Our target is a helix-turn-helix regulatory protein of the LysR family, from Thermoactinomycetaceae, and we may be looking at just one domain of it. Its site is mostly helical, with a few loop residues, and mixes hydrophobic side chains with charged ones.

Here is the target: MEIYQLRYFLTIVKCKNFTKAAKQLHITQPALSKQMKCLEEEMRQKLLLRTRKGVQLTPEGKLLKKHAETILMEVEKVNQYIKKESV

And here is our starting binder, a nanobody: QVQLVESGGGLVQPGGSLRLSCAASGSIDSLDFMGWYRQAPGEQRESVASMLSEENIYYADSVKGRFTISRDNAKNTVALQMNSLKPEDTAVYYCHARQFGYLGTEPYWGQGTQVTVSS

Predicted complex (target, then binder):
């Protein structure tokens, strides 16, 4: 499980659409879909479901979303404490 | 390109309150992290608050309990409610955002808004 896969996963959840998420991430939709399949294979669980209303979370997907947000907040704290970012 | 525009700064007496607002505009659908930094003259820029979701909010220790961050994802806006202001809160406050990307995150900065707390 890689940090970039968590960013991709959360972007899909936010956009509710693989094509829109891929545009925001500046990657192709097939590349994004492949990464989510790899993540689901590693977790041995379905995380995302396609529905008429767009992409939805499974119960396992909801659990991952909660933990992924916590992990990425810790990454952001590292950026805040260590990196100085230009304006 | 994304532009962040702050508003709501000004002069206030110690113990007073201010509400800062930041609107994002440009060629984006949504931002991932949104938050606030501040910089006093001669000091390094420091994080004040950052928000990824309602369940994941960071506050600097110096402002915890006094400042509240909130956002409206539909409007791509973030706000900072600042209560019980102290002279040490005097700084330029910058809206800050990050968007998830292929290799990392893309940062965006506002122009800054002055907050002055003095008697």
């Amino acid at each position: 499980m890689e940090i970039y896969q968590l960013r991709y996963f959360l972007t899909i959840v936010k956009c509710k659409n693989f094509t829109k998420a891929a545009k925001q991430l500046h990657i192709t939709q097939p590349a994004l879909s492949k990464q989510m399949k790899c993540l689901e294979e590693e977790m041995r669980q379905k995380l995302l479901l396609r529905t008429r209303k767009g992409v939805q979370l499974t119960p396992e997907g909801k659990l991952l979303k909660k933990h992924a947000e916590t992990i990425l907040m810790e990454v952001e704290k590292v950026n805040q404490y260590i990196k100085k970012e230009s304006v | 390109q994304v532009q962040l525009v702050e508003s709501g700064g000004g002069l206030v007496q110690p113990g007073g309150s201010l509400r800062l607002s930041c609107a994002a505009s440009g060629s984006i659908d949504s931002l991932d992290f949104m938050g606030w930094y501040r910089q006093a003259p001669g000091e390094q820029r420091e994080s004040v608050a950052s928000m990824l979701s309602e369940e994941n909010i960071y506050y600097a220790d110096s402002v915890k309990g006094r400042f509240t961050i909130s956002r409206d994802n539909a409007k791509n806006t973030v706000a900072l409610q600042m209560n019980s202001l102290k002279p040490e809160d005097t700084a330029v406050y910058y809206c800050h955002a990050r968007q998830f990307g292929y290799l990392g995150t893309e940062p965006y900065w506002g122009q800054g808004t002055q907050v002055t707390v003095s008697s």

We number each chain sequentially, without an antibody scheme. At the outset, the binder's CDR1 reaches target K14 and the surface around L72, CDR2 lies by target E69, CDR3 extends toward target R7 and L25, and the framework meets target Q80 and V87. Every structure and binding outcome you will meet is an in silico prediction, with nothing measured. Substitutions are always in the binder, each round starting from the current lead.

## Round 1: position 56

We begin with N56→H in CDR2, where the asparagine rests against the target's E69 and hydrogen-bonds to it. Predicted binding after this substitution is weaker. The model cannot place the variant confidently, so we can only suppose that the bulkier ring fits poorly beside that glutamate.

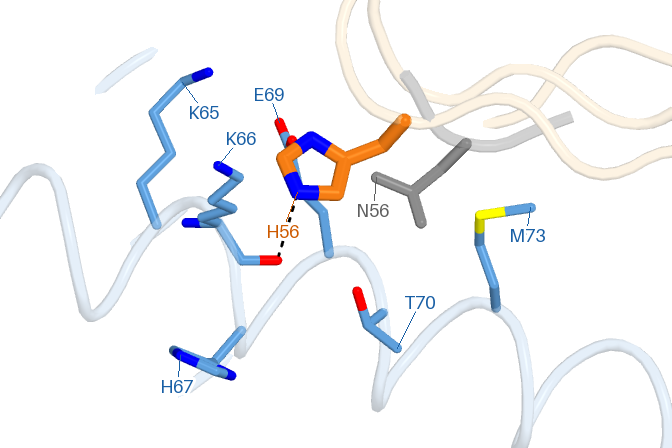
N56→H near target E69 and M73, with the old side chain gray, the new one orange and target residues blue. Throughout, dashed lines are the polar contacts of just the one model drawn; the text counts only contacts that most of the models share.

## Round 2: position 100

The binder is altered by F100→N, replacing a CDR3 ring that lies against target R7, L10 and L72. Its predicted grip is greatly loosened, and no reliable pose emerges. A small polar amide is presumably a poor cover for two leucines and an arginine's aliphatic stem.

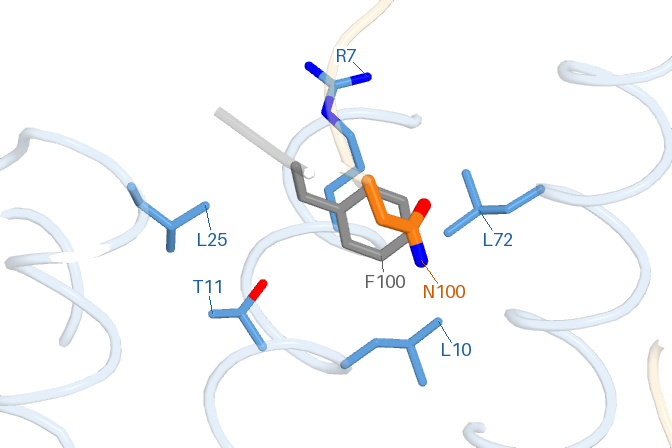
F100→N overlaid on the earlier pose, beside target R7, L10 and L72.

## Round 3: positions 33, 100 and 101

Next comes F33→Y/F100→L/G101→F. In CDR1, F33 contacts target L72, M73 and E76; F100 covers its patch, and G101 grazes target R7, Y8 and L25. Per the model, this set probably lowers affinity sharply. With three changes and an uncertain pose, we cannot single out a cause.

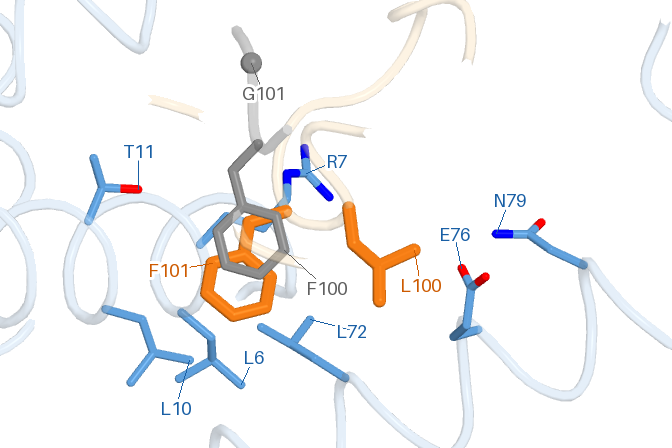
F100→L/G101→F overlaid on the earlier pose, near target R7, L10 and L72.

## Round 4: positions 32, 33 and 53

Now take D32→E/F33→I/S53→T. D32 forms a salt bridge with target K14, F33 sits against target L72, M73 and E76, and S53 hydrogen-bonds to target E69. Expected affinity is much reduced, again without a dependable structure. These look like mild changes, but together they may disturb three separate contact points.

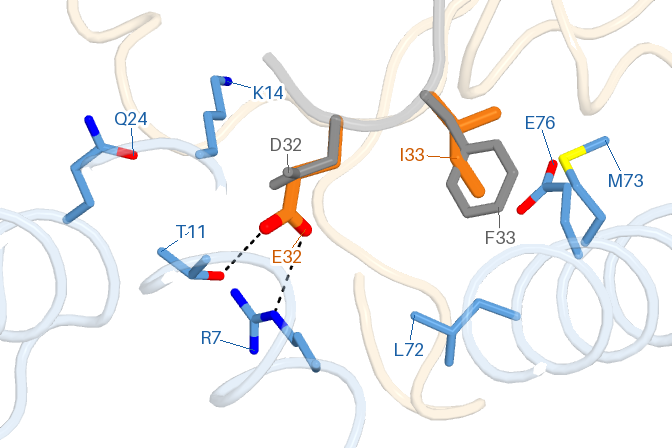
D32→E/F33→I, with target K14, L72, M73 and E76.

## Round 5: positions 100, 102 and 103

F100→W/Y102→G/L103→R stays within CDR3. F100 covers target R7, L10 and L72; Y102 leans on target I27 and makes a backbone hydrogen bond with target L25; L103 just brushes target R7. The prediction is that this likely favors complex formation, and it becomes the current lead.

W100 covers the same patch with a larger ring. G102 keeps the L25 bond and adds one from its backbone to target Y8, while R103 finds no steady partner. The binder's T105 also settles against target R7. Broader coverage and a more flexible loop could both help, but this round cannot separate them.

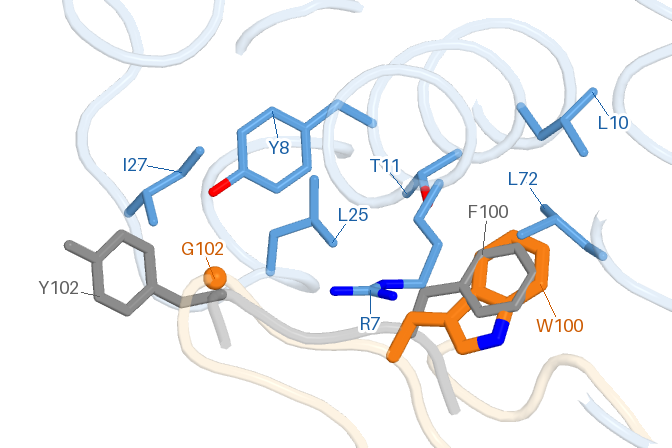
F100→W/Y102→G among target R7, Y8, L10, L25 and L72.

## Round 6: positions 30, 52 and 104

In S30→T/L52→Q/G104→F, we replace a serine touching target Q24, a leucine against target E69, and a glycine skimming target R7. Modelled binding is far weaker, and the pose is uncertain. Lost hydrophobic packing or a crowded CDR3 could be responsible.

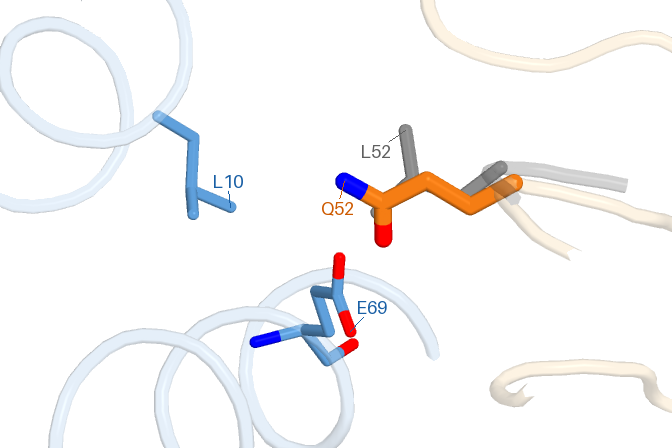
L52→Q, with target L10 and E69.

## Round 7: position 101

G101→I puts a side chain where glycine has only glancing contact with target R7, Y8 and L25. The computed grip is greatly tightened, so we carry this forward. I101 rests against target H26, and the binder's R103 now lies along target Y4 and hydrogen-bonds to it. A compact, branched side chain plausibly adds contact while steadying the loop.

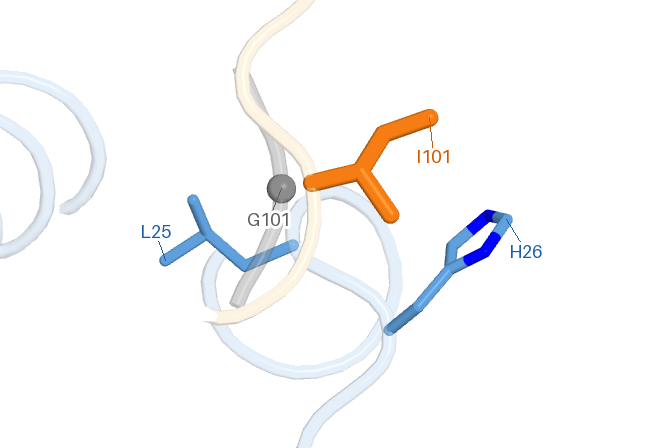
G101→I beside target L25 and H26.

## Round 8: position 102

G102→Y restores the original tyrosine, in place of a glycine whose backbone bonds to target Y8 and L25. The model suggests a steep fall in affinity. Tyrosine keeps the L25 bond and regains target I27, but the Y8 bond goes, as do the binder's R103 bonds to target Y4 and R7. In this loop, glycine seems to permit a close fit worth more than the ring's contact.

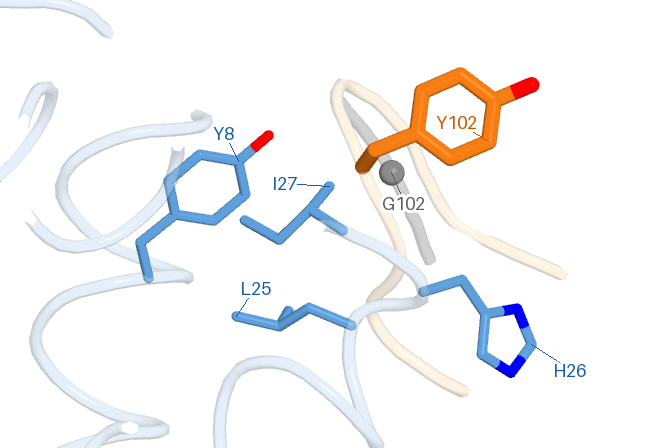
G102→Y, with target Y8, L25, H26 and I27.

## Round 9: position 101

With I101→W, we enlarge the residue touching target H26. Predicted affinity is greatly reduced. The tryptophan makes no lasting contact with the target, which suggests that shape matters here as well as hydrophobicity.

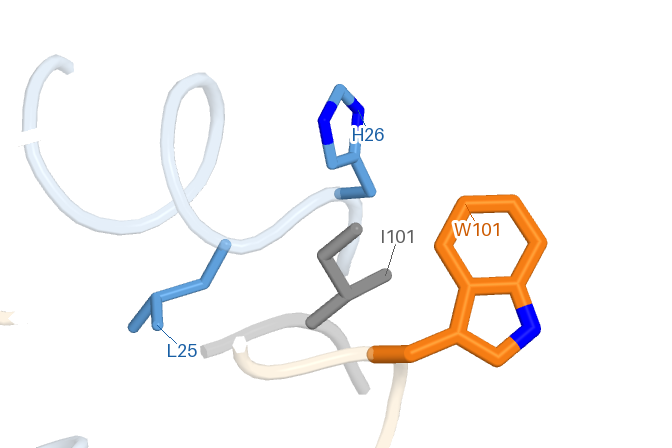
I101→W near target L25 and H26.

## Round 10: position 98

R98→L removes a CDR3 arginine that forms salt bridges with target E76 and E85, touches target N79 and sits near the like-charged target K83. In the model, this likely leaves complex formation about unaffected, and we keep arginine. Leucine only grazes E76. Perhaps those salt bridges earn little once desolvation and the nearby positive charge are paid for.

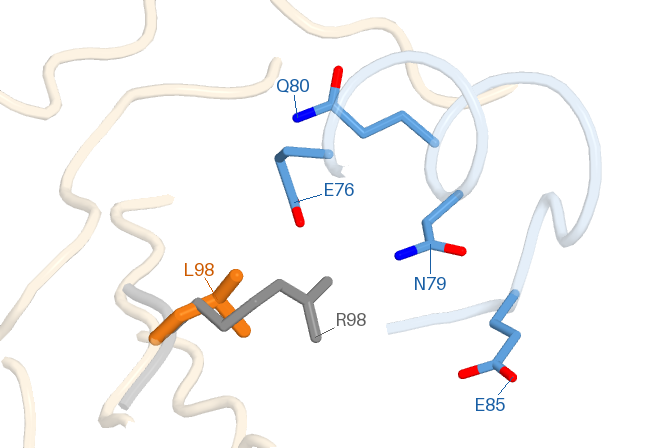
R98→L, with target E76, N79 and E85.

## Round 11: position 55

E55→D shortens a CDR2 acid lying close to another, the target's E69. Expected binding is about the same, so the current lead stands. Aspartate has no steady target contact, and any repulsion it relieves was apparently minor.

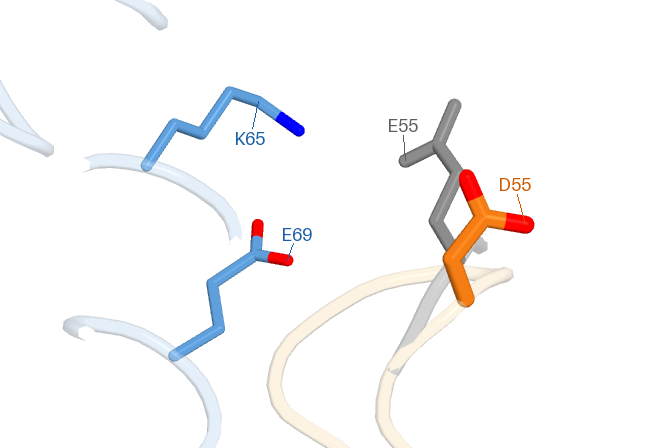
E55→D near target K65 and E69.

## Round 12: positions 29, 53 and 105

The binder now receives D29→N/S53→D/T105→V. D29 and S53 lightly touch target Q24 and E69 respectively, and T105 lies against target R7. Its modelled grip is loosened severely, with no trustworthy pose. A new negative charge beside E69 is one suspect, though it is not tested alone.

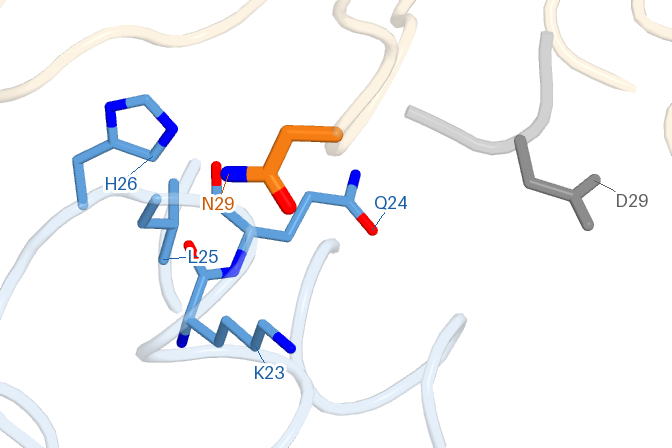
D29→N overlaid on the earlier pose, near target K23, Q24 and H26.

## Round 13: position 103

For R103→W, recall that the arginine lies along target Y4 and hydrogen-bonds to it, while its backbone bonds to target R7. Per the model, affinity probably changes little, and arginine stays. Tryptophan loses the Y4 hydrogen bond but preserves the packing and backbone bond, so the positive charge appears dispensable.

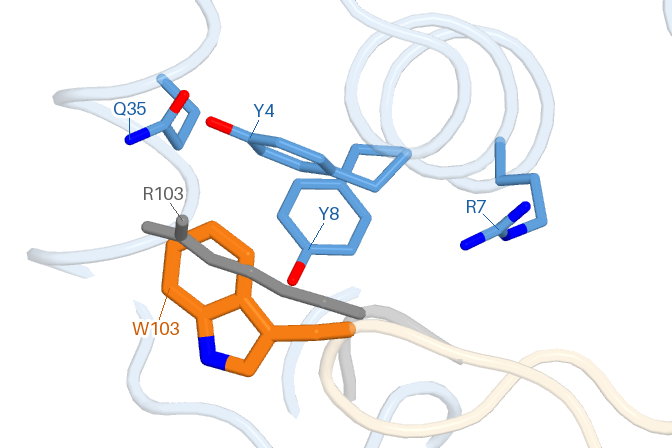
R103→W beside target Y4 and R7.

## Round 14: positions 33, 58 and 100

F33→H/Y58→Q/W100→M changes three aromatics. On the target, F33 meets L72, M73 and E76, Y58 meets M73 and K77, and W100 meets R7, L10 and L72. Computed affinity is much reduced.

H33 keeps its neighbors, but Q58 loses M73, and M100 trades L10 and L72 for target L25. The binder's D32 switches its salt bridge from target K14 to R7, and I101 leaves target H26. Thinner hydrophobic coverage may let the loops slip, though the substitutions share the blame.

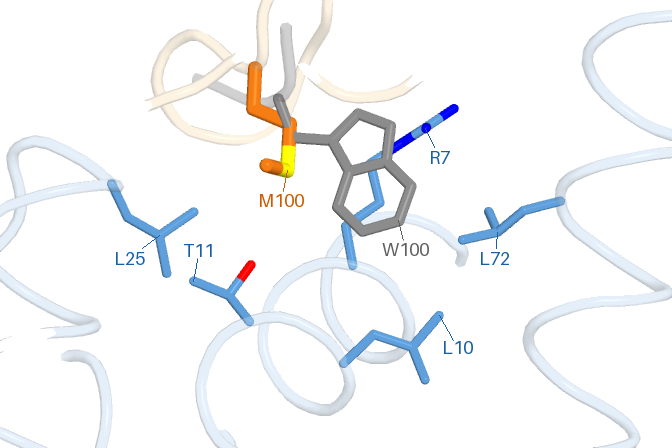
W100→M, with target R7, L10, L25 and L72.

## Round 15: position 56

We turn to N56→T. In the current lead, this asparagine touches target E69 and M73 without a steady hydrogen bond to the glutamate's side chain. The substitution is predicted to favor complex formation, and we adopt it. Threonine keeps both contacts and hydrogen-bonds to E69. Its short, branched shape may position a donor better than asparagine or the larger histidine can.

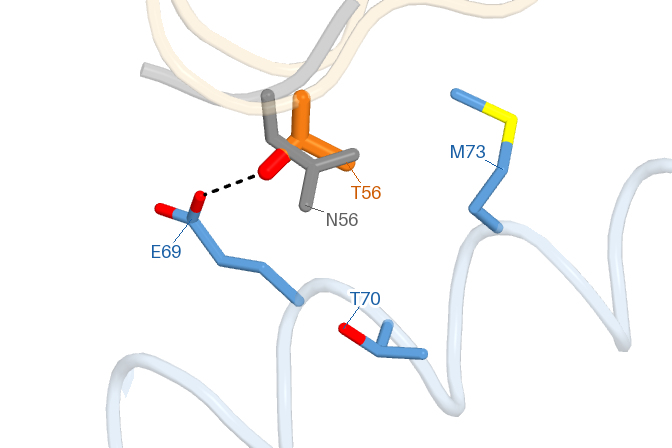
N56→T beside target E69 and M73.

## Round 16: positions 58, 102 and 103

Consider Y58→Q/G102→V/R103→Y. Y58 contacts target M73 and K77, G102 bonds to target Y8 and L25, and R103 engages target Y4 and R7. Predicted binding is far weaker.

Q58 retains both neighbors. V102 keeps L25 and touches target H26 and I27, but loses the Y8 bond; Y103 has no stable partner, and the binder's I101 comes off H26. This echoes round 8, hinting that a side chain at 102 unseats the loop, although the other changes may contribute.

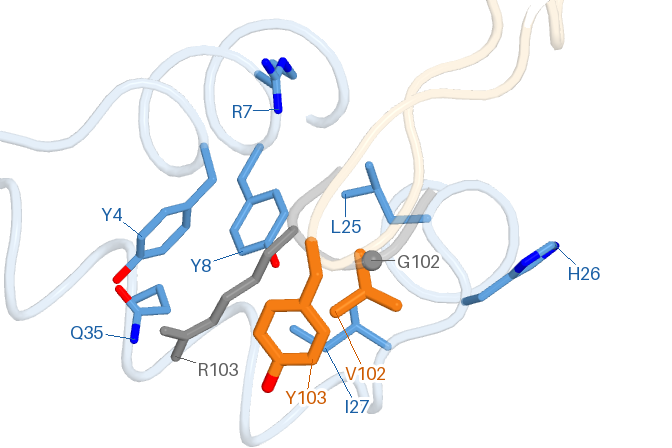
G102→V/R103→Y, with target Y4, R7, Y8, L25, H26 and I27.

## Round 17: position 31

L31→T alters a CDR1 leucine that makes only slight contact with target K14. The predicted grip is loosened dramatically. Threonine contacts target T11 and K14, and the binder's E55 gains a salt bridge with target K65. Yet its D32 loses the K14 salt bridge, W100 leaves target L10, and I101 leaves target H26. Leucine may support the loop shape that keeps those contacts aligned.

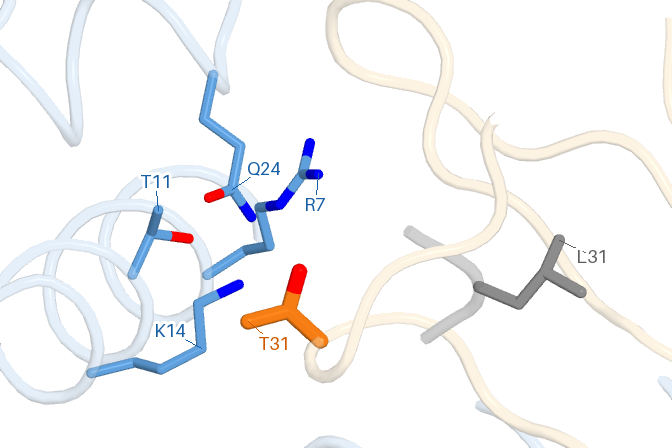
L31→T near target T11 and K14, with the earlier binder overlaid on the new pose.

## What this target asks of a binder

Our best design is the lead from round 15, carrying N56→T/F100→W/G101→I/Y102→G/L103→R. It has a confidently modelled interface and far stronger predicted binding than the start.

Its sequence is: QVQLVESGGGLVQPGGSLRLSCAASGSIDSLDFMGWYRQAPGEQRESVASMLSEETIYYADSVKGRFTISRDNAKNTVALQMNSLKPEDTAVYYCHARQWIGRGTEPYWGQGTQVTVSS

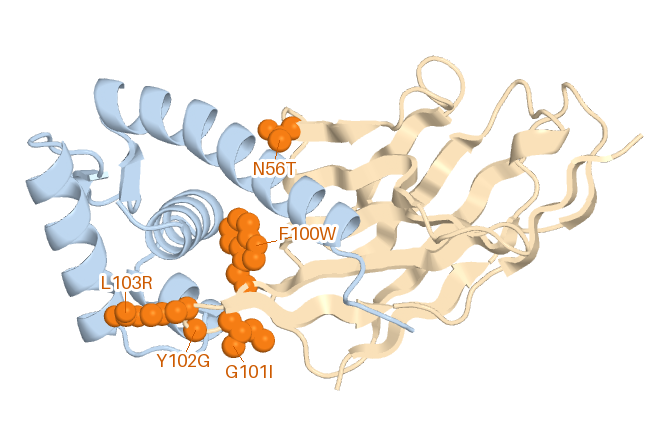
The final complex, with the target pale blue, the binder pale orange and the changed side chains as orange spheres.

The predictions favor a large aromatic at binder position 100, over target R7, L10 and L72. They favor isoleucine at 101 against target H26, then glycine at 102, whose backbone bonds to target Y8 and L25. Position 103 accepts arginine or tryptophan along target Y4, and 56 does best with a small hydrogen-bond donor, threonine, facing target E69.

They also support keeping the binder's L31 and, more tentatively, its D32 salt bridge to target K14 and the aromatics F33 and Y58 around target M73. The framework contacts with target Q80 and V87 remain untested, while positions 55 and 98 tolerate the changes tried. What the predictions discourage is a small polar residue at 100, a bulky ring at 56 or 101, a side chain at 102, and new contacts bought at the cost of unseating CDR3.